Target, a HEPN domain-containing protein from a Chloroflexota bacterium: MEGHRLQIQEELLLAKQSRIEGNEGRARVCARRAAGAAAQGYFQKVGYGDHTGNTLESLATLKSELDLPERVLRAIEFLLQRVDLDHNLPCDVDLIDEAAIVIQYLENGLKDQLSPDS

Starting design, a 66-residue minibinder: SFNPEDVYFAAGYILSPNAKATIKNYEWLLELIESQKPKAKAKKEKEEFDKYYEIAKKKLEEAKAQ

Here is the predicted structure of the unmutated complex.
């Protein structure tokens, strides 16, 4: 879990820095990596196996394995949304914000598993 | 760690017609593809990386010509 926490923090920092530098494409990749690392850490802690190296699969597994609030489900869908070369982006969504929503939800879920009264 | 889906995710955004892509975005994408292509194991992944590389290179040259 702590290794995934460091990865989450590093990817979010890189996402914000990339945006400041004008590289929104990199910002989006880093945001998805951060959310994927959070998903991998969550599943590792609760015992659903080892999700390494594939943030897309980890995020998709959240959708299929958990009963998610609509806002979190929507955030995951934005992070998983593919963009075809010949199509417009479907919306102007801030993926750093969407990743933060997913990460916060998962961190709260782990707290509930470890300390359900708090 | 290597994830070919990151190349696809970045390329799909940066090369999209309505993206706010800049010269720096194209240069970064080219560097990403160059760094990741030797790690690609599947022939299909290598072919897709080459496709995106050529498209990004063309768009970079067009952006520089303005």
């Amino acid at each position: 879990m702590e290794g995934h926490r460091l990865q989450i923090q590093e990817e979010l920092l890189l996402a914000k820095q990339s945006r400041i530098e004008g590289n929104e494409g990199r910002a989006r990749v880093c945001a998805r990596r951060a959310a994927g690392a959070a998903a991998q850490g969550y599943f590792q802690k609760v015992g659903y196996g080892d999700h390494t190296g594939n943030t897309l699969e980890s995020l998709a597994t959240l959708k299929s394995e958990l009963d998610l609030p609509e806002r979190v489900l929507r955030a995951i869908e934005f992070l998983l949304q593919r963009v075809d070369l010949d199509h417009n982006l479907p919306c102007d969504v801030d993926l750093i914000d969407e990743a933060a929503i997913v990460i916060q939800y998962l961190e709260n879920g782990l707290k509930d598993q470890l300390s359900p009264d708090s | 760690s290597f994830n070919p889906e990151d190349v696809y995710f970045a390329a799909g955004y940066i090369l999209s017609p309505n993206a706010k892509a800049t010269i720096k975005n194209y240069e970064w994408l080219l560097e990403l593809i160059e760094s990741q292509k030797p790690k690609a194991k599947a022939k299909k992944e290598k072919e897709e990386f080459d496709k995106y590389y050529e498209i990004a290179k063309k768009k970079l040259e067009e952006a520089k010509a303005q």

The site includes a helical stretch of the target, where G25 and V29 lie among the positively charged R26, R28, R32 and R33, and a loop containing V83, L85, H87, N88 and L89. The binder's first helix lies across this surface, its following loop meets the target's loop, and its second helix reaches the target's G22, N23 and R26. All structures and outcomes here are computer predictions rather than measurements. Every mutation is made in the binder and compared with the running best, initially the starting design.

Round 1. Put plainly, does L15Y help or harm predicted binding?

Result: Neither, really. In the binder's first helix, L15 rests against the target's L85, whereas the larger tyrosine meets V83 as the binder shifts. The binder's N-terminus gains contact with the target's V29 and R33, while its Y13 and S16 leave the target's L89. Gains and losses seem to cancel, and leucine stays.

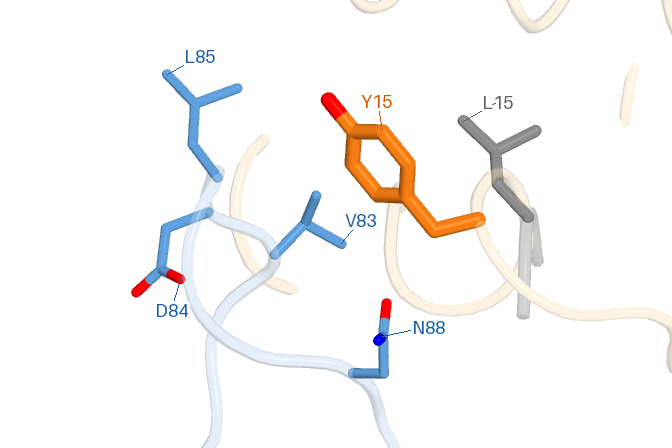
L15Y near the target's V83 and L85, with the old binder overlaid on the new pose, the old side chain gray, the new one orange and target residues blue. In every panel, a dashed line is a polar contact in that particular model; some don't hold up in repeat predictions, and the text doesn't count them.

Round 2. Does predicted binding rise after F9W?

Result: No, it stays about flat. The binder's F9, also in the first helix, nestles among the target's R28, V29, R32 and L95. Tryptophan keeps R32 but otherwise turns to L56, L80, Q81 and R82. The bigger ring apparently trades one surface for another without net benefit, and it is not kept.

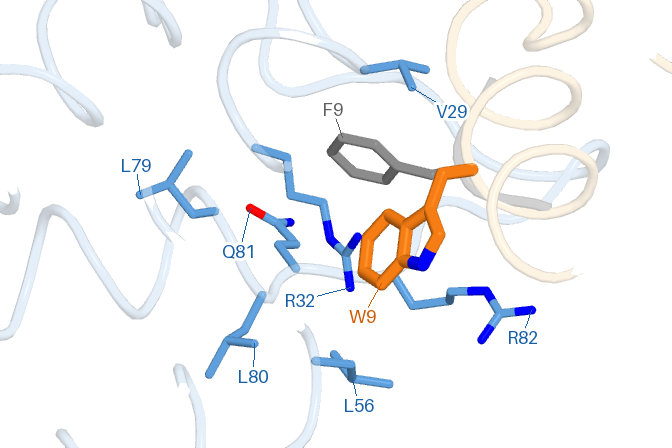
F9W with the target's V29, R32, L56 and L80 to R82.

Round 3. What happens to predicted affinity when Y13H is introduced?

Result: It falls. Y13 extends from the binder's first helix to the target's E24, G25, R28 and L89. With histidine, the model cannot place the binder reliably. A smaller, more polar ring probably covers this patch less well, so tyrosine remains.

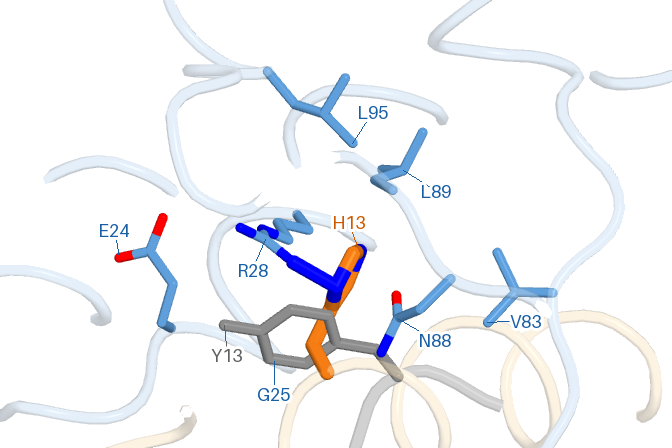
Y13H with the target's E24, G25, R28 and L89.

Round 4. Is W28E a predicted improvement in binding?

Result: No, it is a large regression. W28, in the binder's second helix, lies against the target's N23 and R26. Glutamate might seem a natural partner for arginine, but the variant has no dependable pose. The broad face of tryptophan is likely worth more here than a complementary charge.

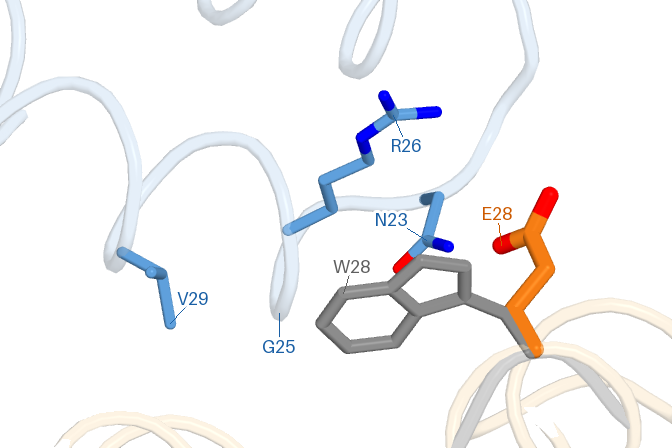
W28E overlaid on the earlier pose, near the target's N23 and R26.

Round 5. What consequence does D6N have for modelled binding?

Result: Binding becomes much weaker. D6, in the binder's first helix, touches the target's V29 and forms a salt bridge with R33. Asparagine has nearly the same shape but no charge, and the binder's placement becomes uncertain. This points to the negative charge as the important feature.

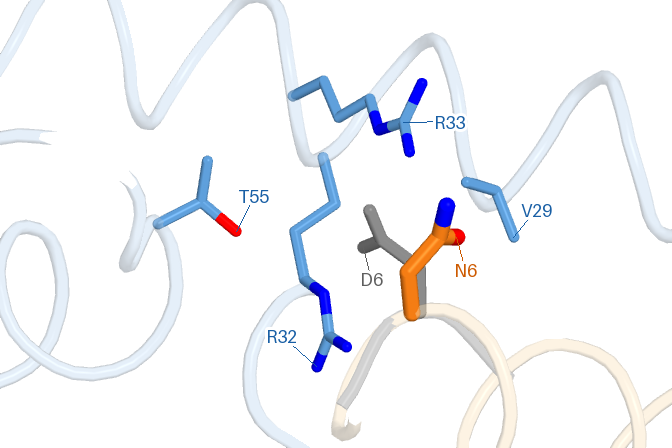
D6N overlaid on the earlier pose, near the target's V29, R32 and R33.

Round 6. Is it true that S16A would leave predicted binding unaffected?

Result: No, binding would drop. S16, in the loop after the binder's first helix, hydrogen bonds to the backbone of the target's H87 and touches L89. Alanine lacks the hydroxyl, and no clear pose emerges, suggesting that this bond helps hold the loops together.

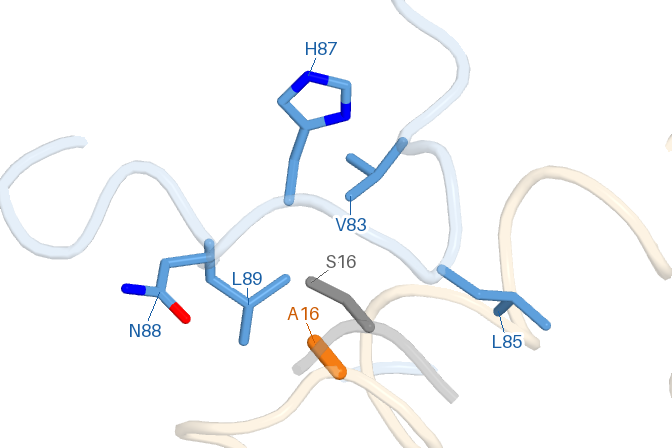
S16A with the target's H87, N88 and L89.

Round 7. Does S16Y help or harm predicted binding?

Result: It harms it. Tyrosine has a hydroxyl too, but carries it at the far end of a bulky ring, and the pose is again uncertain. Together with the alanine result, this implies that the target's loop suits a hydroxyl held close to the binder's backbone. Serine stays.

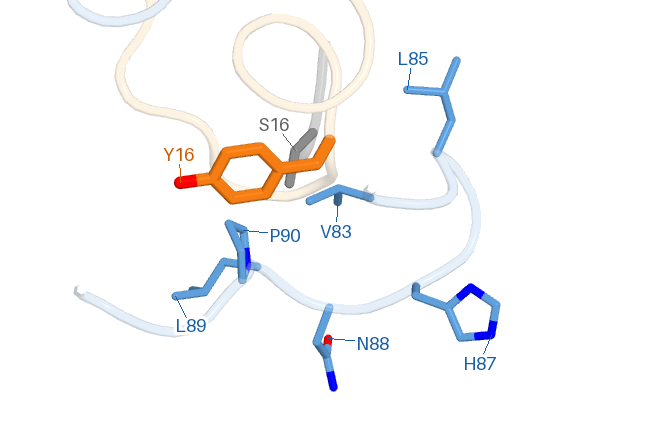
S16Y with the target's L85, H87, N88 and L89.

Round 8. Does modelled binding rise after A10G?

Result: Yes, it rises, and A10G enters the running best. Alanine and glycine both only graze the target's V29 from the binder's first helix. Elsewhere, the binder's S1 gains a backbone hydrogen bond to the target's R33 and its F2 meets V29 and R33, while its F9 leaves R28 and V29. Removing a methyl group may let the helix settle differently, though the local contacts do not explain the gain.

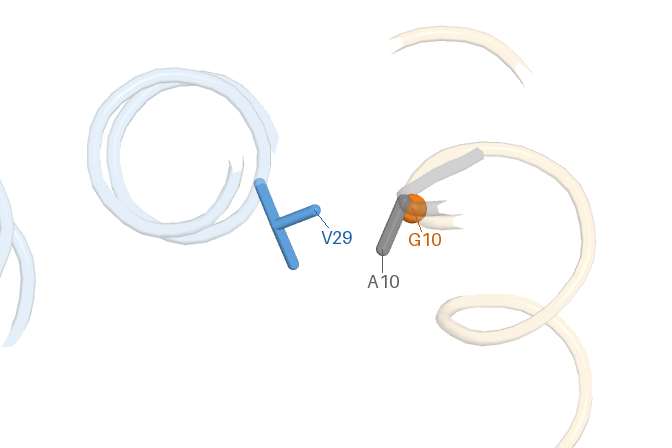
A10G beside the target's V29.

Round 9. What happens to expected affinity when D6A is introduced?

Result: It falls sharply. In the running best, the binder's D6 forms salt bridges with the target's R32 and R33. Alanine can form neither, and the model finds no convincing arrangement. As with asparagine, losing the acid beside these arginines appears costly.

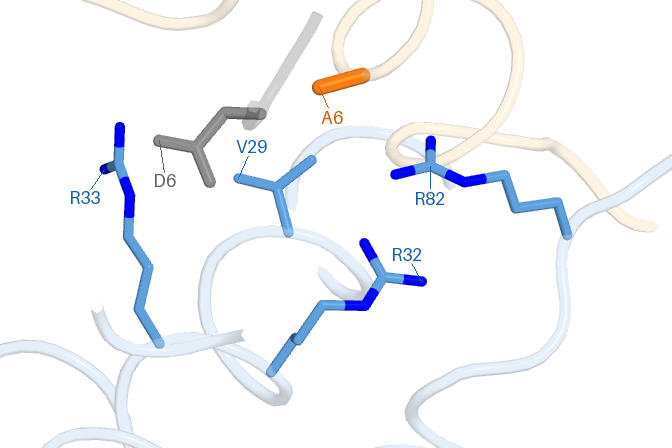
D6A with the target's V29, R32 and R33.

Round 10. Does the N25D variant improve predicted binding?

Result: Yes, it is an improvement and joins A10G in the running best. N25, in the binder's second helix, touches the target's N23 and hydrogen bonds to the backbone of its G25. Aspartate keeps these contacts and adds a bond to the backbone of the target's E24. A carboxylate is well suited to the exposed backbone NH groups at the start of a helix, which may explain the gain. The binder's E5 also pairs with the target's R82, while its N-terminal contacts from round 8 recede.

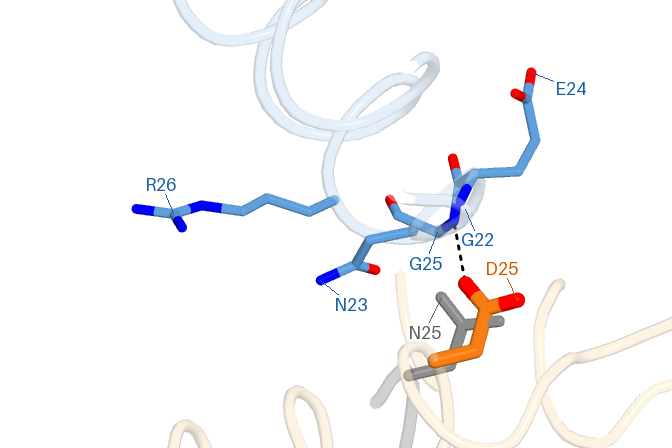
N25D with the target's N23, E24 and G25.

Round 11. What consequence does G10K have for predicted binding?

Result: Binding becomes far weaker. The binder's G10 just brushes the target's V29, and with lysine there the complex cannot be modelled reliably. A long, positive side chain may crowd V29 or be repelled by nearby R33. Crowding would also fit glycine's advantage over alanine.

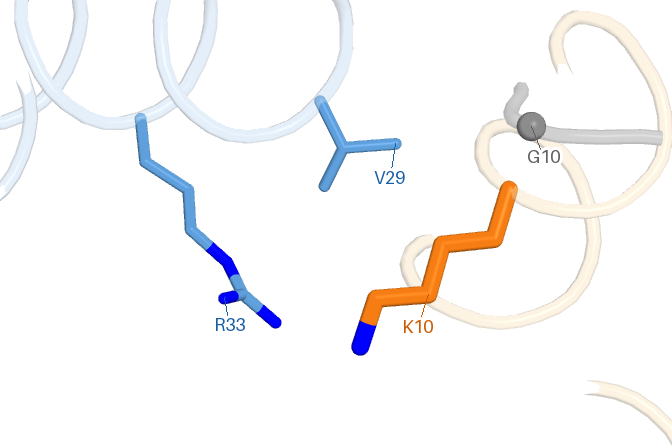
G10K with the target's V29 and R33.

Round 12. Would D25Y leave modelled binding unaffected?

Result: No, binding would drop steeply. Tyrosine leans on the target's G25 and R26 but gives up aspartate's hydrogen bonds to the backbone of E24 and G25. The binder shifts, its D6 leaving the target's V29 and its F9 leaving R28. New contacts between the binder's K24 and the target's E21 and G22 evidently fail to compensate.

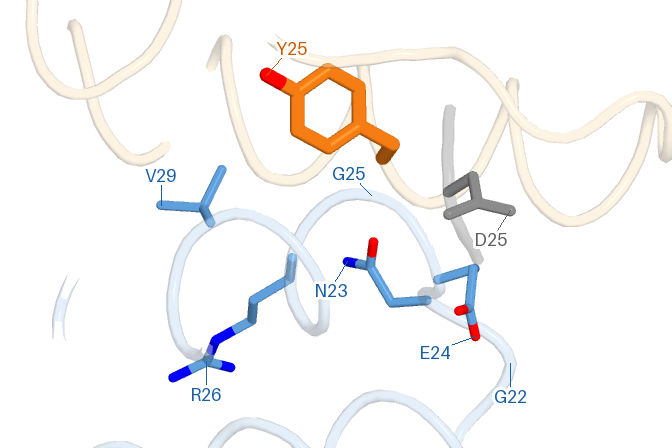
D25Y with the target's N23, E24, G25 and R26.

Round 13. Does D25L help or harm predicted binding?

Result: It harms it badly. Leucine is closer to aspartate in size, yet its side chain cannot hydrogen bond to the target's E24 and G25, and the pose is left in doubt. The residues tried here suggest that a short hydrogen-bond acceptor matters more than hydrophobic surface, so D25 remains.

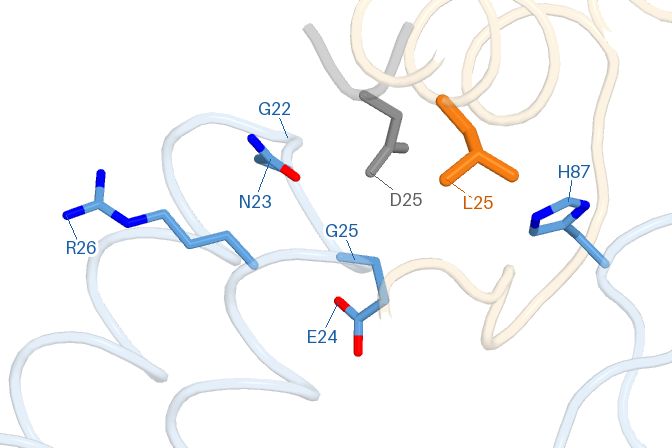
D25L with the target's N23, E24 and G25.

Round 14. Does predicted binding rise after A11N?

Result: No, it falls a long way. A11, in the binder's first helix, makes only glancing contact with the target's L85, and asparagine yields no trustworthy pose. So slight a contact does not explain the loss. A larger, polar residue that is less favorable in helices may disturb the binder itself.

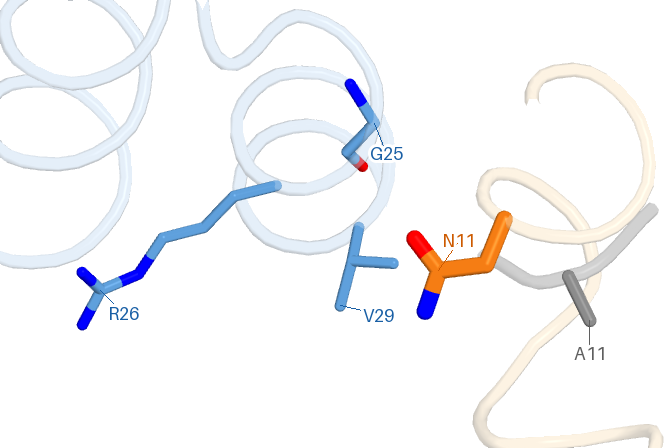
A11N overlaid on the earlier pose, with the target's G25, R26 and V29.

Round 15. What happens to predicted affinity when N18Y is introduced?

Result: It holds about steady. N18, in the binder's loop, touches the target's N88 and hydrogen bonds to the backbone of L89. Tyrosine keeps the N88 contact but loses the bond, which therefore seems dispensable or offset by the ring. The running best keeps asparagine.

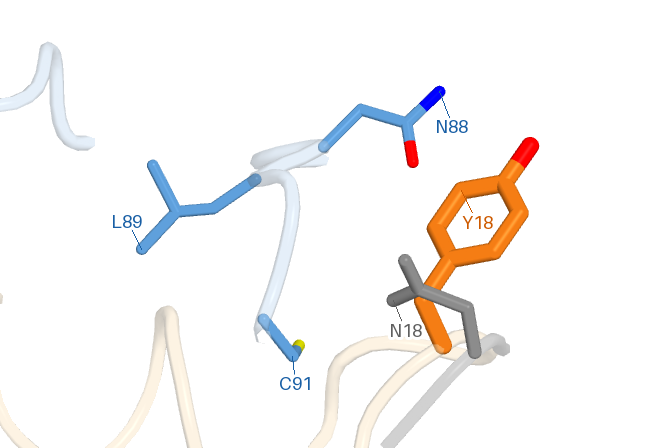
N18Y with the target's N88 and L89.

Round 16. Is F9R an improvement in modelled binding?

Result: Yes, and it is carried forward with A10G and N25D. Phenylalanine sits among the target's R28, V29, R32 and L95. Arginine stays against R32, despite their like charges, and hydrogen bonds to the backbone of V83. Meanwhile, the binder's Y13 gains contact with the target's V29, V83 and L95, and its E5 loses the salt bridge to R82. The new hydrogen bond and the reseated tyrosine plausibly outweigh the repulsion.

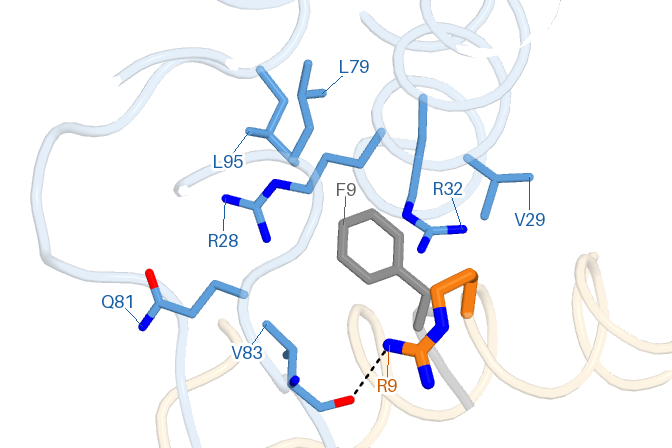
F9R with the target's R28, V29, R32, V83 and L95.

Round 17. What consequence does R9E have for predicted binding?

Result: Binding becomes much weaker. Glutamate should ease the repulsion with the target's R32, but it cannot donate a hydrogen bond to the backbone of V83, and the binder's position becomes unclear. Since the aromatic rings were tolerated here, a long or broad side chain seems to matter more than opposite charge. Arginine stays.

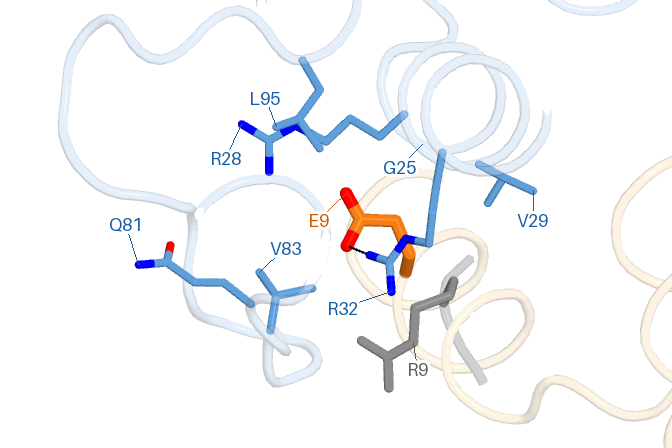
R9E with the target's R28, R32 and V83.

Round 18. Is it true that Y13D would leave predicted binding unaffected?

Result: No, binding would drop greatly. The binder's Y13 now spans the target's R28, V29, V83, L89 and L95. Aspartate forms salt bridges with R28 and R32 but abandons the hydrophobic residues, and the binder's R9 and S16 lose their hydrogen bonds to the target's V83 and N88. As histidine suggested, this patch seems to need a large, mostly nonpolar ring.

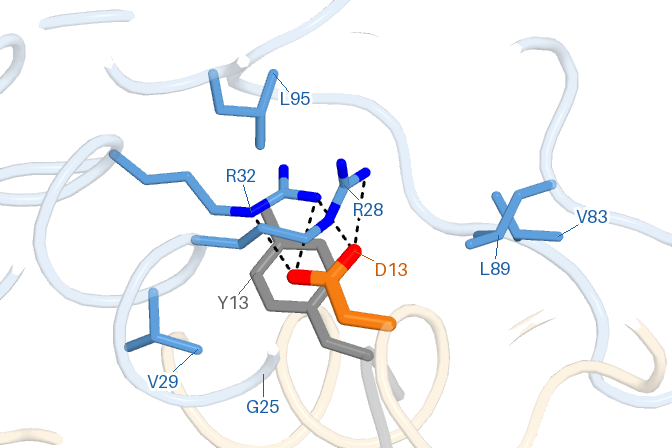
Y13D with the target's R28, V29, R32, V83, L89 and L95.

Round 19. Does L15Y, tried on the current running best, help or harm predicted binding?

Result: It harms it severely. Leucine still rests on the target's L85, but this time tyrosine gives no reliable pose. In round 1 the same mutation was neutral and came with a shift of the binder. The present interface may be less able to accommodate that movement, so tolerance in one design need not carry over to another.

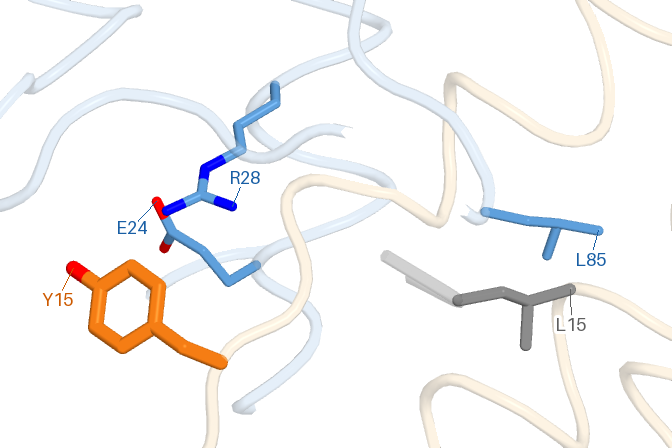
L15Y overlaid on the earlier pose, with the target's E24, R28 and L85.

The best design overall is F9R+A10G+N25D, with a confidently modelled interface and predicted binding far better than that of the starting design.

Its sequence: SFNPEDVYRGAGYILSPNAKATIKDYEWLLELIESQKPKAKAKKEKEEFDKYYEIAKKKLEEAKAQ

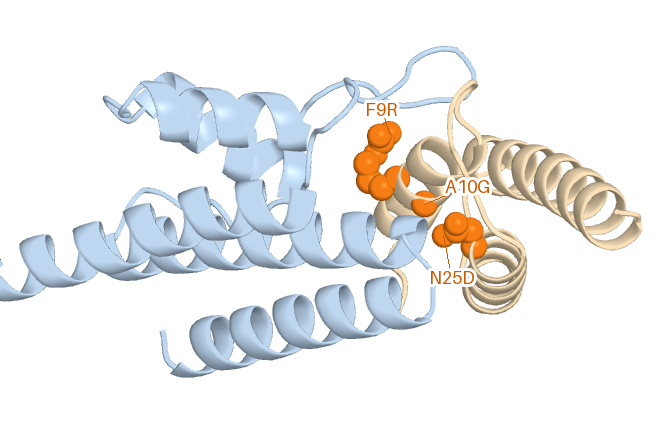
The final complex, with the target pale blue, the binder pale orange and the side chains that differ from the start as orange spheres.

For this target, the predictions favor a binder whose first helix presents an acid at position 6 to the target's R33, with the binder's E5 pairing with R32. Position 9 does best with arginine reaching the backbone of the target's V83, and position 10 with glycine beside V29. Position 13 wants tyrosine over the patch formed by the target's R28, V29, V83, L89 and L95. Alanine at 11 and leucine at 15, which rests on the target's L85, are best kept.

In the binder's loop, the predictions favor serine at 16 for a hydrogen bond to the target's loop, while 18 is more forgiving. The second helix wants aspartate at 25 to bond with the backbone of the target's E24 and G25, and tryptophan at 28 against N23, R26 and V29.

The predictions argue against neutralizing position 6, lysine at 10, histidine at 13, and swapping the short polar residues at 16 and 25 for bulky or nonpolar ones. They also warn against adding acids simply because the site is rich in arginine: at binder positions 9, 13 and 28, an acid brings a large predicted loss of binding.